# Mutations in a nanobody designed against a 4-fold beta flower domain

The starting design was a 125-residue nanobody (VHH) modelled against a 4-fold beta flower domain-containing protein from Chloroflexota. The target sequence may represent a single domain of that protein.

Target: MRGLIDRKGEQIGYFVGDKLYTMDGEYTGRLEGEYIVNLAGERVWRVVGQGVYSLDQSETIGYISGAPLEHDD

Starting design: QVQLQESGGGTVQPGGSLKLSCSAAPEIFSLRSFAGWFRQAPGQEREFVAGILGLLNNTYYADSVKGRFTISRDNAMNAVYLQMNSVKAEDTAVYYCAAKRSLRRSYSPESFDYWGQGTQVTVSS

Modelled complex:
């Protein structure tokens, strides 16, 4: 399970597959390609690698914590 | 000190428009906040009008105002606005700006941590 972590290092949400939830379990948005979209389908943030930025990339929102590594195989 | 400050209240004719503003320190209107507007008419409970979730700016409206009111947020100004269009006599109330440090979507007034002092909106001929 990947977390959405803000600039202060606090987890503010989590992903189940492409769906983004608040820490209270409410569906609030989703990953769509390189973007996070809200419930209205509006692109709000852009994802580059693990980083999450405003659409014009002038602000860092936070980052997506990694999924568990698959190297145990 | 003052953490939420409303402005824009006044008298408006039925069918008219009015824009309310609420300004705050940045930590109040943050990614981890839910902010919005409540109203209270004489003899009634304080009721939820509109809210905006800091995470992804999802918006939520009471059924009685959907299609007529619009909530928005300006991160540069640290402000939340309520655009009231097509106002009706039943919109007459004291309007309160409110916020909480939680992304939980509860419309109960008791769940909100910060409140403005209120601004009167009066819809009259």

Residues are numbered sequentially along each chain, not by an antibody scheme. Every structure and outcome described here was computed, and none was measured.

The nanobody engaged the target through all three CDRs. In CDR2, L55 packed against target I12, T28 and W45. Its neighbour L56 lay among target L20, T28, I36, N38, V44 and W45, with a backbone hydrogen bond to N38. Binder N58 hydrogen-bonded to target T28 and to the backbones of T28 and L39. In CDR1, L31 rested on target I12 and W45, and R32 formed a salt bridge with target E10. In CDR3, L103 touched target T22, and R104 paired with target D24.

Each variant was made from the best design so far, the incumbent, and compared with it. Mutations, all in the binder, were carried forward only when a variant became the incumbent.

## Variant 1: L56F, N57F, S102T

This variant scored far below the incumbent. It had no reliable pose, so its contacts could not be read. Binder N57 had only grazed target N38, and S102 had made no stable contact. Crowding by phenylalanine at the closely surrounded position 56 was a plausible cause, but the mutations were not separated.

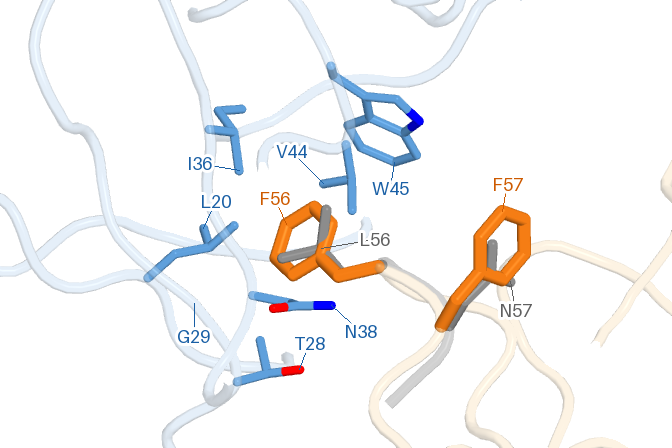
L56F and N57F near target L20, I36, N38, V44 and W45, with old side chains gray, new ones orange and target residues blue. Here and below, any dashes link polar atoms that lie close in one sampled model; the text counts only contacts that most of the models share.

## Variant 2: L53S, N57S, N58Q

Predicted binding was much weaker with these mutations. The lightly engaged binder positions 53 and 57 drew away from the target, and Q58 only brushed target N38 and L39. The hydrogen bonds of N58 disappeared, as did the backbone bond from L56 to target N38. Glutamine's extra methylene may have put its amide out of register.

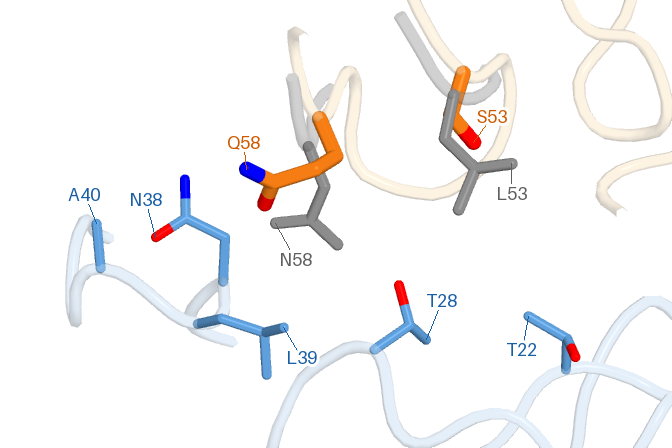
N58Q and L53S with target T22, T28, N38 and L39.

## Variant 3: L56Y, N58D, L103M

The combination came out far behind in the prediction. No dependable pose emerged. It had altered the packing of binder L56, the hydrogen bonding of N58 and the contact of L103 with target T22 all at once, leaving the cause unresolved.

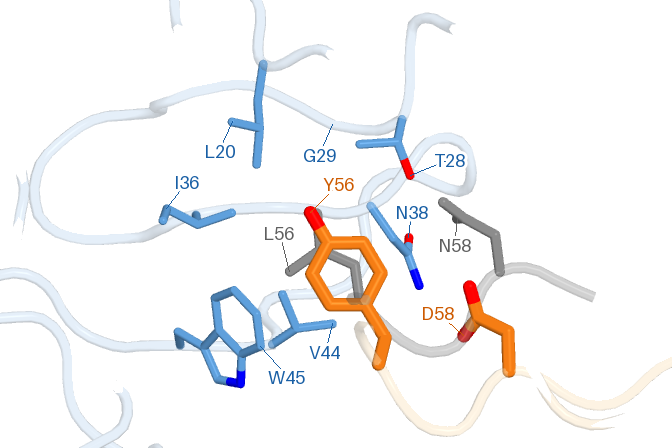
L56Y and N58D with target L20, T28, I36, N38 and W45.

## Variant 4: L56Y, N58D

This pair also scored far below the incumbent. The pose was again uncertain, showing that L103M was not needed for the loss. Tyrosine brings bulk and a hydroxyl to a largely hydrophobic site, while aspartate lacks asparagine's side-chain hydrogen-bond donor and adds negative charge against an acidic target. Either could have been responsible.

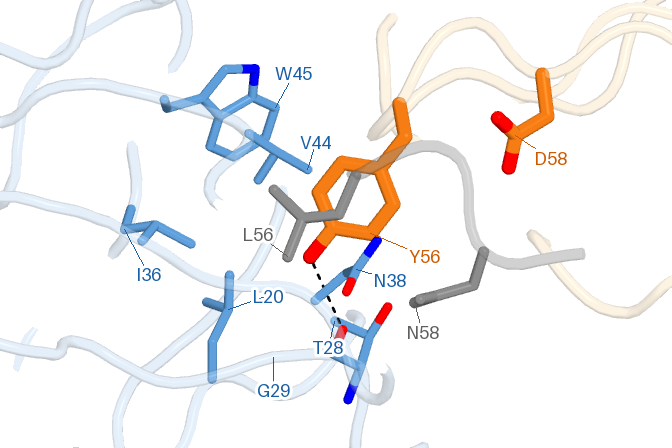
L56Y and N58D beside target T28, N38, V44 and W45.

## Variant 5: N58R, R105E

The variant came out behind in the prediction. Binder R58 still packed on target L39 and gained a salt bridge to E26 and a hydrogen bond to the Y27 backbone, but lost the bonds made by asparagine. Binder E105 placed a like charge near target E26. The L56 backbone bond and R104 salt bridge were also lost. New hydrogen bonds from binder Y60 and L103 apparently did not compensate.

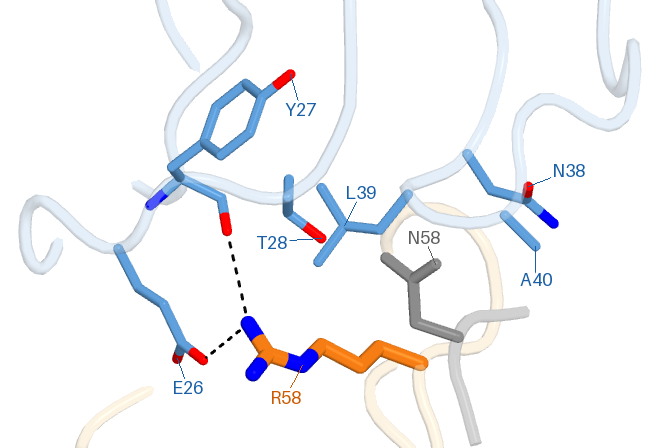
N58R with target E26, Y27, T28 and L39.

## Variant 6: L55A, L56F, Y60L

These mutations made predicted binding much weaker. Binder A55 kept target W45 but no longer reached I12 or T28. F56 retained its backbone bond and packed on target L4, L20, T28 and W45, giving up packing on I36, N38 and V44. Position 60 lost a marginal contact with target L39. The aromatic ring seemed to settle differently from leucine, leaving part of the site uncovered.

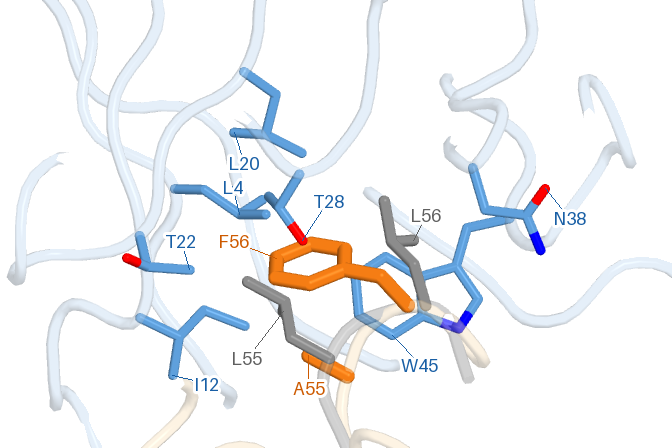
L56F and L55A with target L4, I12, L20, T28 and W45.

## Variant 7: L55R

On its own, L55R scored far below the incumbent. The complex could not be placed with confidence. Leucine had covered target I12, T28 and W45, and a long, charged side chain probably suited that mostly nonpolar surface poorly, despite the target's overall acidity.

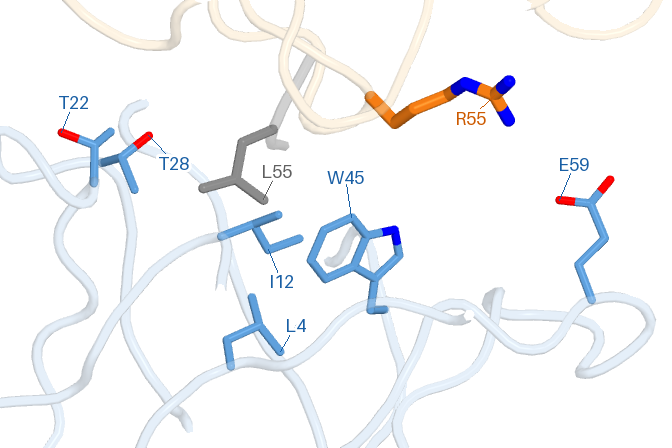
L55R laid onto the earlier design's pose, near target I12, T28 and W45.

## Variant 8: L56H

Predicted binding was much weaker with histidine at position 56. No reliable pose remained. A flat, polar ring was presumably a poor substitute for a branched aliphatic side chain among target I36, V44 and W45.

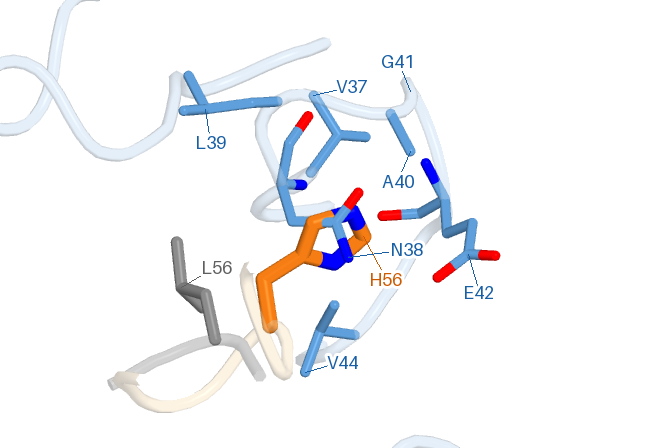
L56H laid onto the earlier design's pose, near target V37, N38, L39 and V44.

## Variant 9: R32S, L55S

The double mutant fell far behind in the prediction, with no trustworthy pose. Serine could not reproduce the salt bridge from binder R32 to target E10, and offered little to replace the hydrophobic packing of L55. Both original residues had touched target I12, so the losses may have compounded.

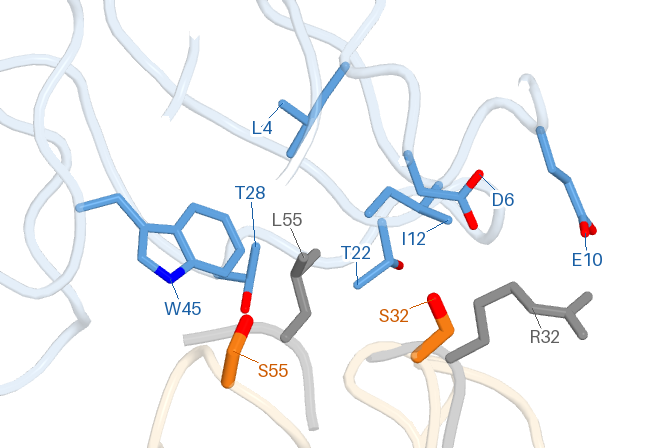
L55S and R32S laid onto the earlier design's pose, near target E10, I12, T28 and W45.

## Variant 10: L55A

L55A alone scored below the incumbent. Alanine made only glancing contact with target W45, and binder R104 lost its salt bridge to target D24. A methyl group was apparently too small to cover the patch. The loss was milder than in variant 6, suggesting that L56F, Y60L or both had added to the damage there.

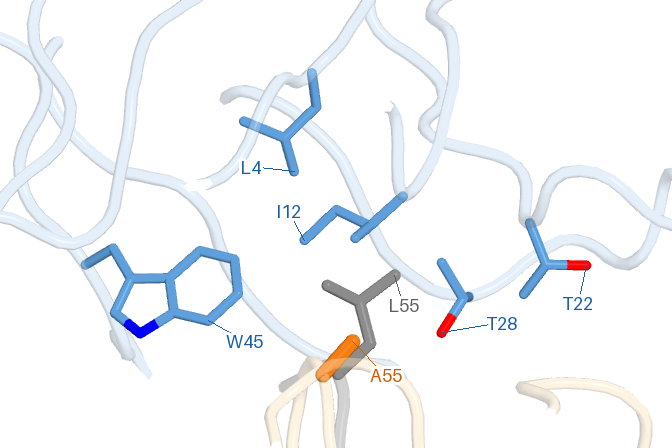
L55A with target I12, T28 and W45.

## Variant 11: L103P, P109A

Predicted binding was essentially unchanged, and the incumbent was retained. Binder P103 packed on target T22 and D24, while position 109 remained out of contact. S102 gained a hydrogen bond to target D24 as R104 lost its salt bridge there. This part of CDR3 appeared able to trade one contact for another.

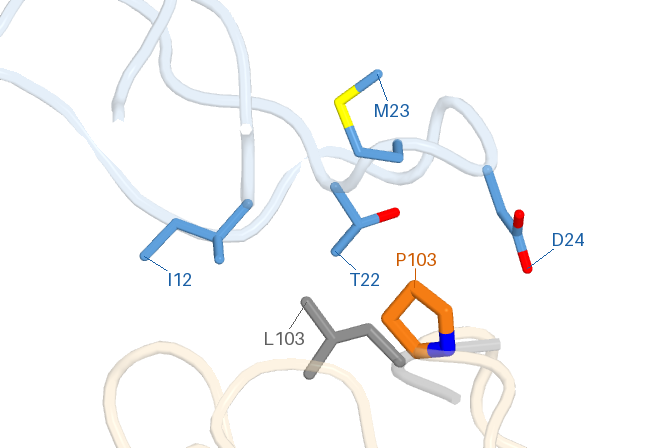
L103P with target T22, M23 and D24.

## Variant 12: L53S

This variant scored above the incumbent and replaced it. Leucine had only skimmed target T22 and T28, serine made no stable contact, and binder L31 stopped packing on target I12. These changes did not explain the gain, which may have reflected how CDR2 was positioned. The result pointed to N57S or N58Q, or their combination with L53S, as the problem in variant 2.

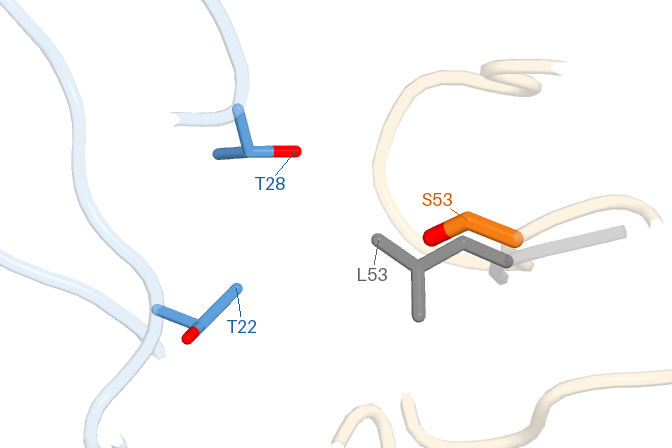
L53S with target T22 and T28.

## Variant 13: S106D, Y107F

Added to L53S, the pair came out ahead in the prediction and was carried forward. Neither CDR3 position held a contact with the target before or after. Neighbouring binder R105, however, gained a backbone hydrogen bond to target E26. An indirect effect on loop shape was plausible, though it could not be assigned to either mutation.

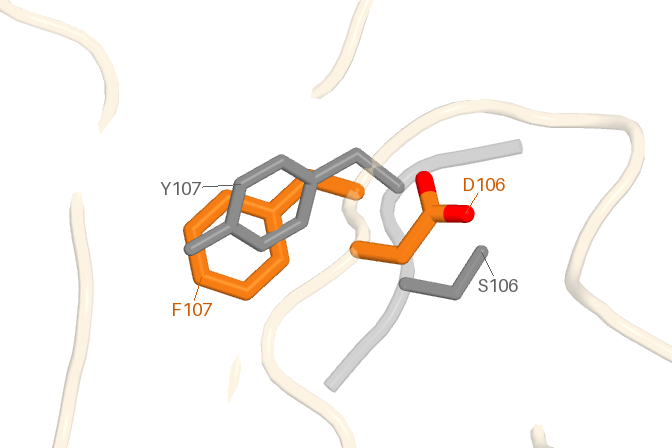
S106D and Y107F, with no target residue close enough to be drawn.

## Variant 14: N58Y

Predicted binding was much weaker with N58Y. Tyrosine kept hydrogen bonds to the backbones of target T28 and L39 and packed on T28 and N38, but lost the bond to the T28 side chain. Binder L56 and R105 lost their backbone bonds, and L31 left target W45. The larger residue probably shifted the interface, at a cost that a new salt bridge from binder R101 to target E10 did not recover.

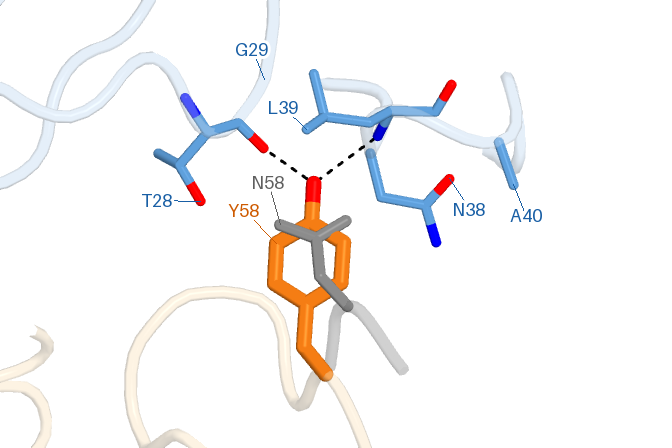
N58Y with target T28, N38 and L39.

## Variant 15: R32H, F34V, L55I

The triple mutant scored above the incumbent and took its place. Binder R32 had by then formed salt bridges with target D6 and E10; H32 replaced them with hydrogen bonds and still packed on I12. I55 covered target I12 and W45 and picked up T28, which L56 released. Binder L31 gained target I61, while position 34 stayed out of contact. Better-fitting hydrophobic packing may have contributed, but no mutation was isolated.

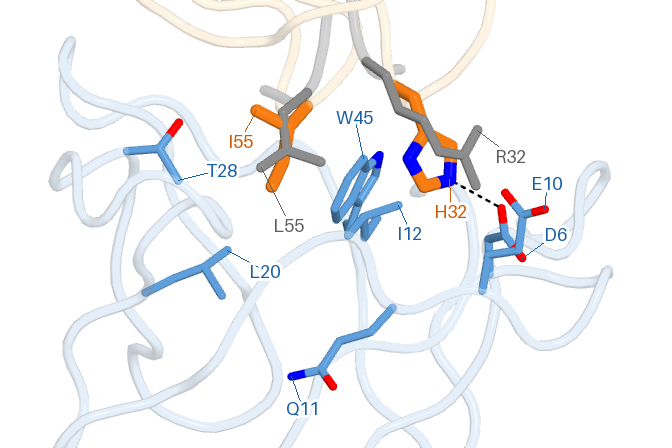
L55I and R32H with target D6, E10, I12, T28 and W45.

## Variant 16: H32R, I55L, N57G

This variant came out level in the prediction and was not adopted. Binder R32 regained its salt bridge to target E10 and bonded to the Q11 backbone. L55 ceded target T28 to L56, L31 left target I61, and G57 remained marginal. Because both reversions were tolerated alongside N57G, the preceding gain could not safely be credited to H32 or I55. F34V remained a possible contributor.

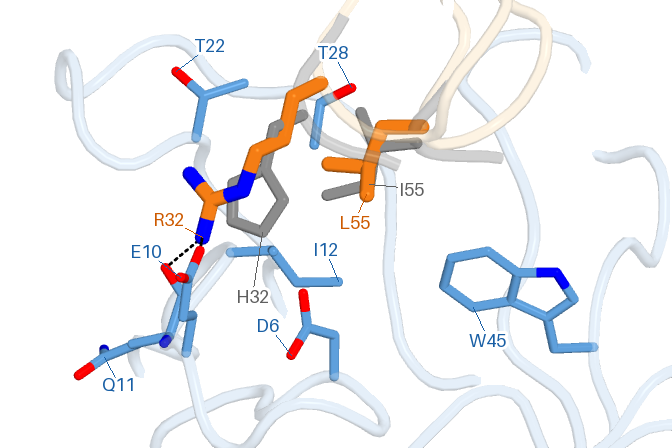
I55L and H32R with target E10, Q11, I12, T28 and W45.

## Variant 17: L56A

The single mutation L56A scored far below the incumbent. Packing on target I36, N38, V44 and W45 dwindled to faint contacts, and the backbone bond to N38 was lost. Binder H32 also lost its bond to target D6. Together with the ring substitutions, this suggested that the site required both the volume and the shape of leucine.

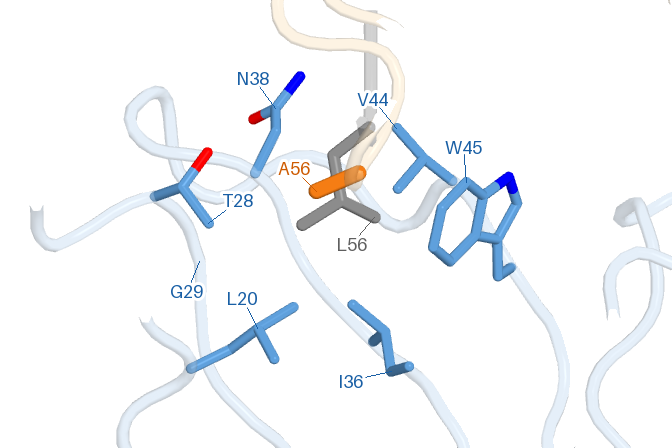
L56A with target I36, N38, V44 and W45.

## Variant 18: L31R, N58Y, L103G

These mutations left the design far behind in the prediction. Binder R31 formed a salt bridge with target E10 but abandoned I12, W45 and I61. H32 lost its hydrogen bonds, and I55 left target W45. Y58 again lacked the bond to the target T28 side chain, and G103 exchanged packing on target T22 for a backbone bond to D24. N58Y had already caused a large predicted loss alone, so the cost of the other mutations was unclear.

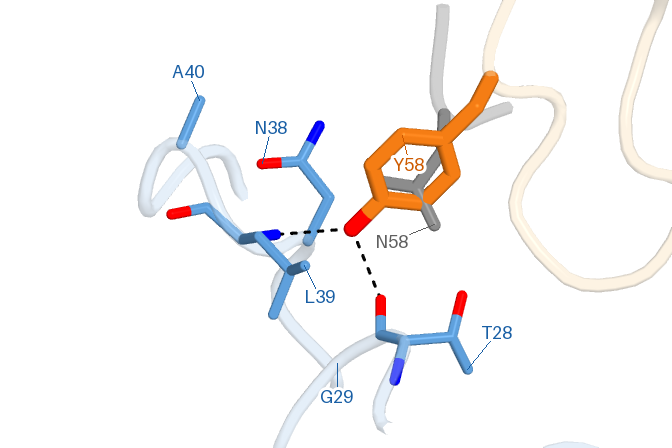
N58Y beside target T28, N38, L39 and A40.

## Variant 19: I55V

I55V scored about the same as the incumbent, which was kept. Valine packed on target T28 and W45 but no longer reached I12. A smaller branched side chain thus appeared sufficient in this background.

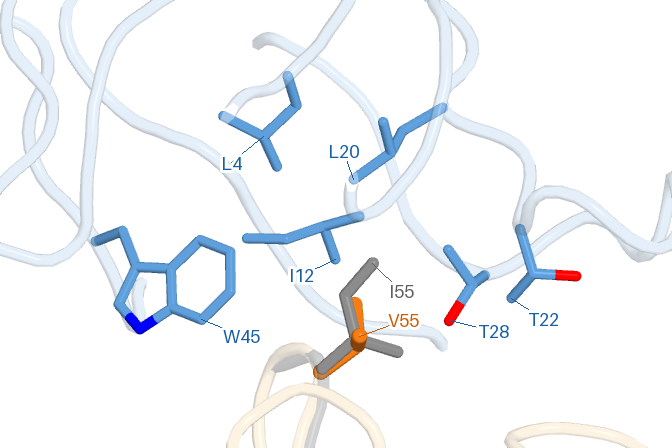
I55V with target I12, T28 and W45.

## The resulting design

The best design was variant 15, carrying R32H, F34V, L53S, L55I, S106D and Y107F. It scored far above the starting design, and its interface was predicted with confidence.

Final design: QVQLQESGGGTVQPGGSLKLSCSAAPEIFSLHSVAGWFRQAPGQEREFVAGISGILNNTYYADSVKGRFTISRDNAMNAVYLQMNSVKAEDTAVYYCAAKRSLRRDFSPESFDYWGQGTQVTVSS

Around the CDR1 and CDR2 core, binder E27 formed a salt bridge with target K8, and framework N75 hydrogen-bonded to target E59. In CDR3, L103 and R104 packed on target T22 and D24, while R105 paired with target E26 and bonded to the Y27 backbone.

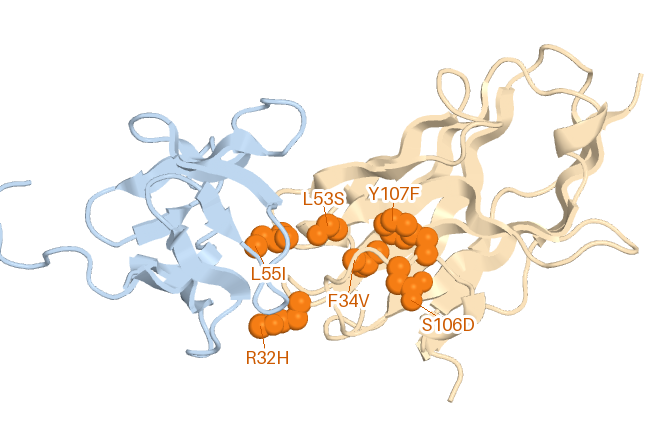
The final complex, with the target pale blue, the binder pale orange and side chains that differ from the start as orange spheres.

## What the predictions favored

The predictions favored aliphatic side chains over the hydrophobic surface around target W45. Binder position 56 was best served by leucine, packed against target I36, V44 and W45 with its backbone bonded to N38. Position 55 accepted leucine, isoleucine or valine, and L31 extended the cover to target I12 and I61. At position 58, they favored asparagine, whose compact amide suited target T28 and the L39 backbone.

The acidic rim was more permissive. Histidine or arginine at binder position 32 could engage target D6 and E10, and R105 complemented target E26. Changes with little direct contact also mattered: L53S and the S106D and Y107F pair each strengthened predicted binding.

The predictions argued against alanine or histidine at position 56, alanine or arginine at 55, and tyrosine at 58. Phenylalanine or tyrosine at 56, the other replacements at 58, and L31R also appeared only in lower-scoring variants, though always with other mutations. New salt bridges did not rescue any variant that disturbed the hydrophobic core or the hydrogen bonds of N58.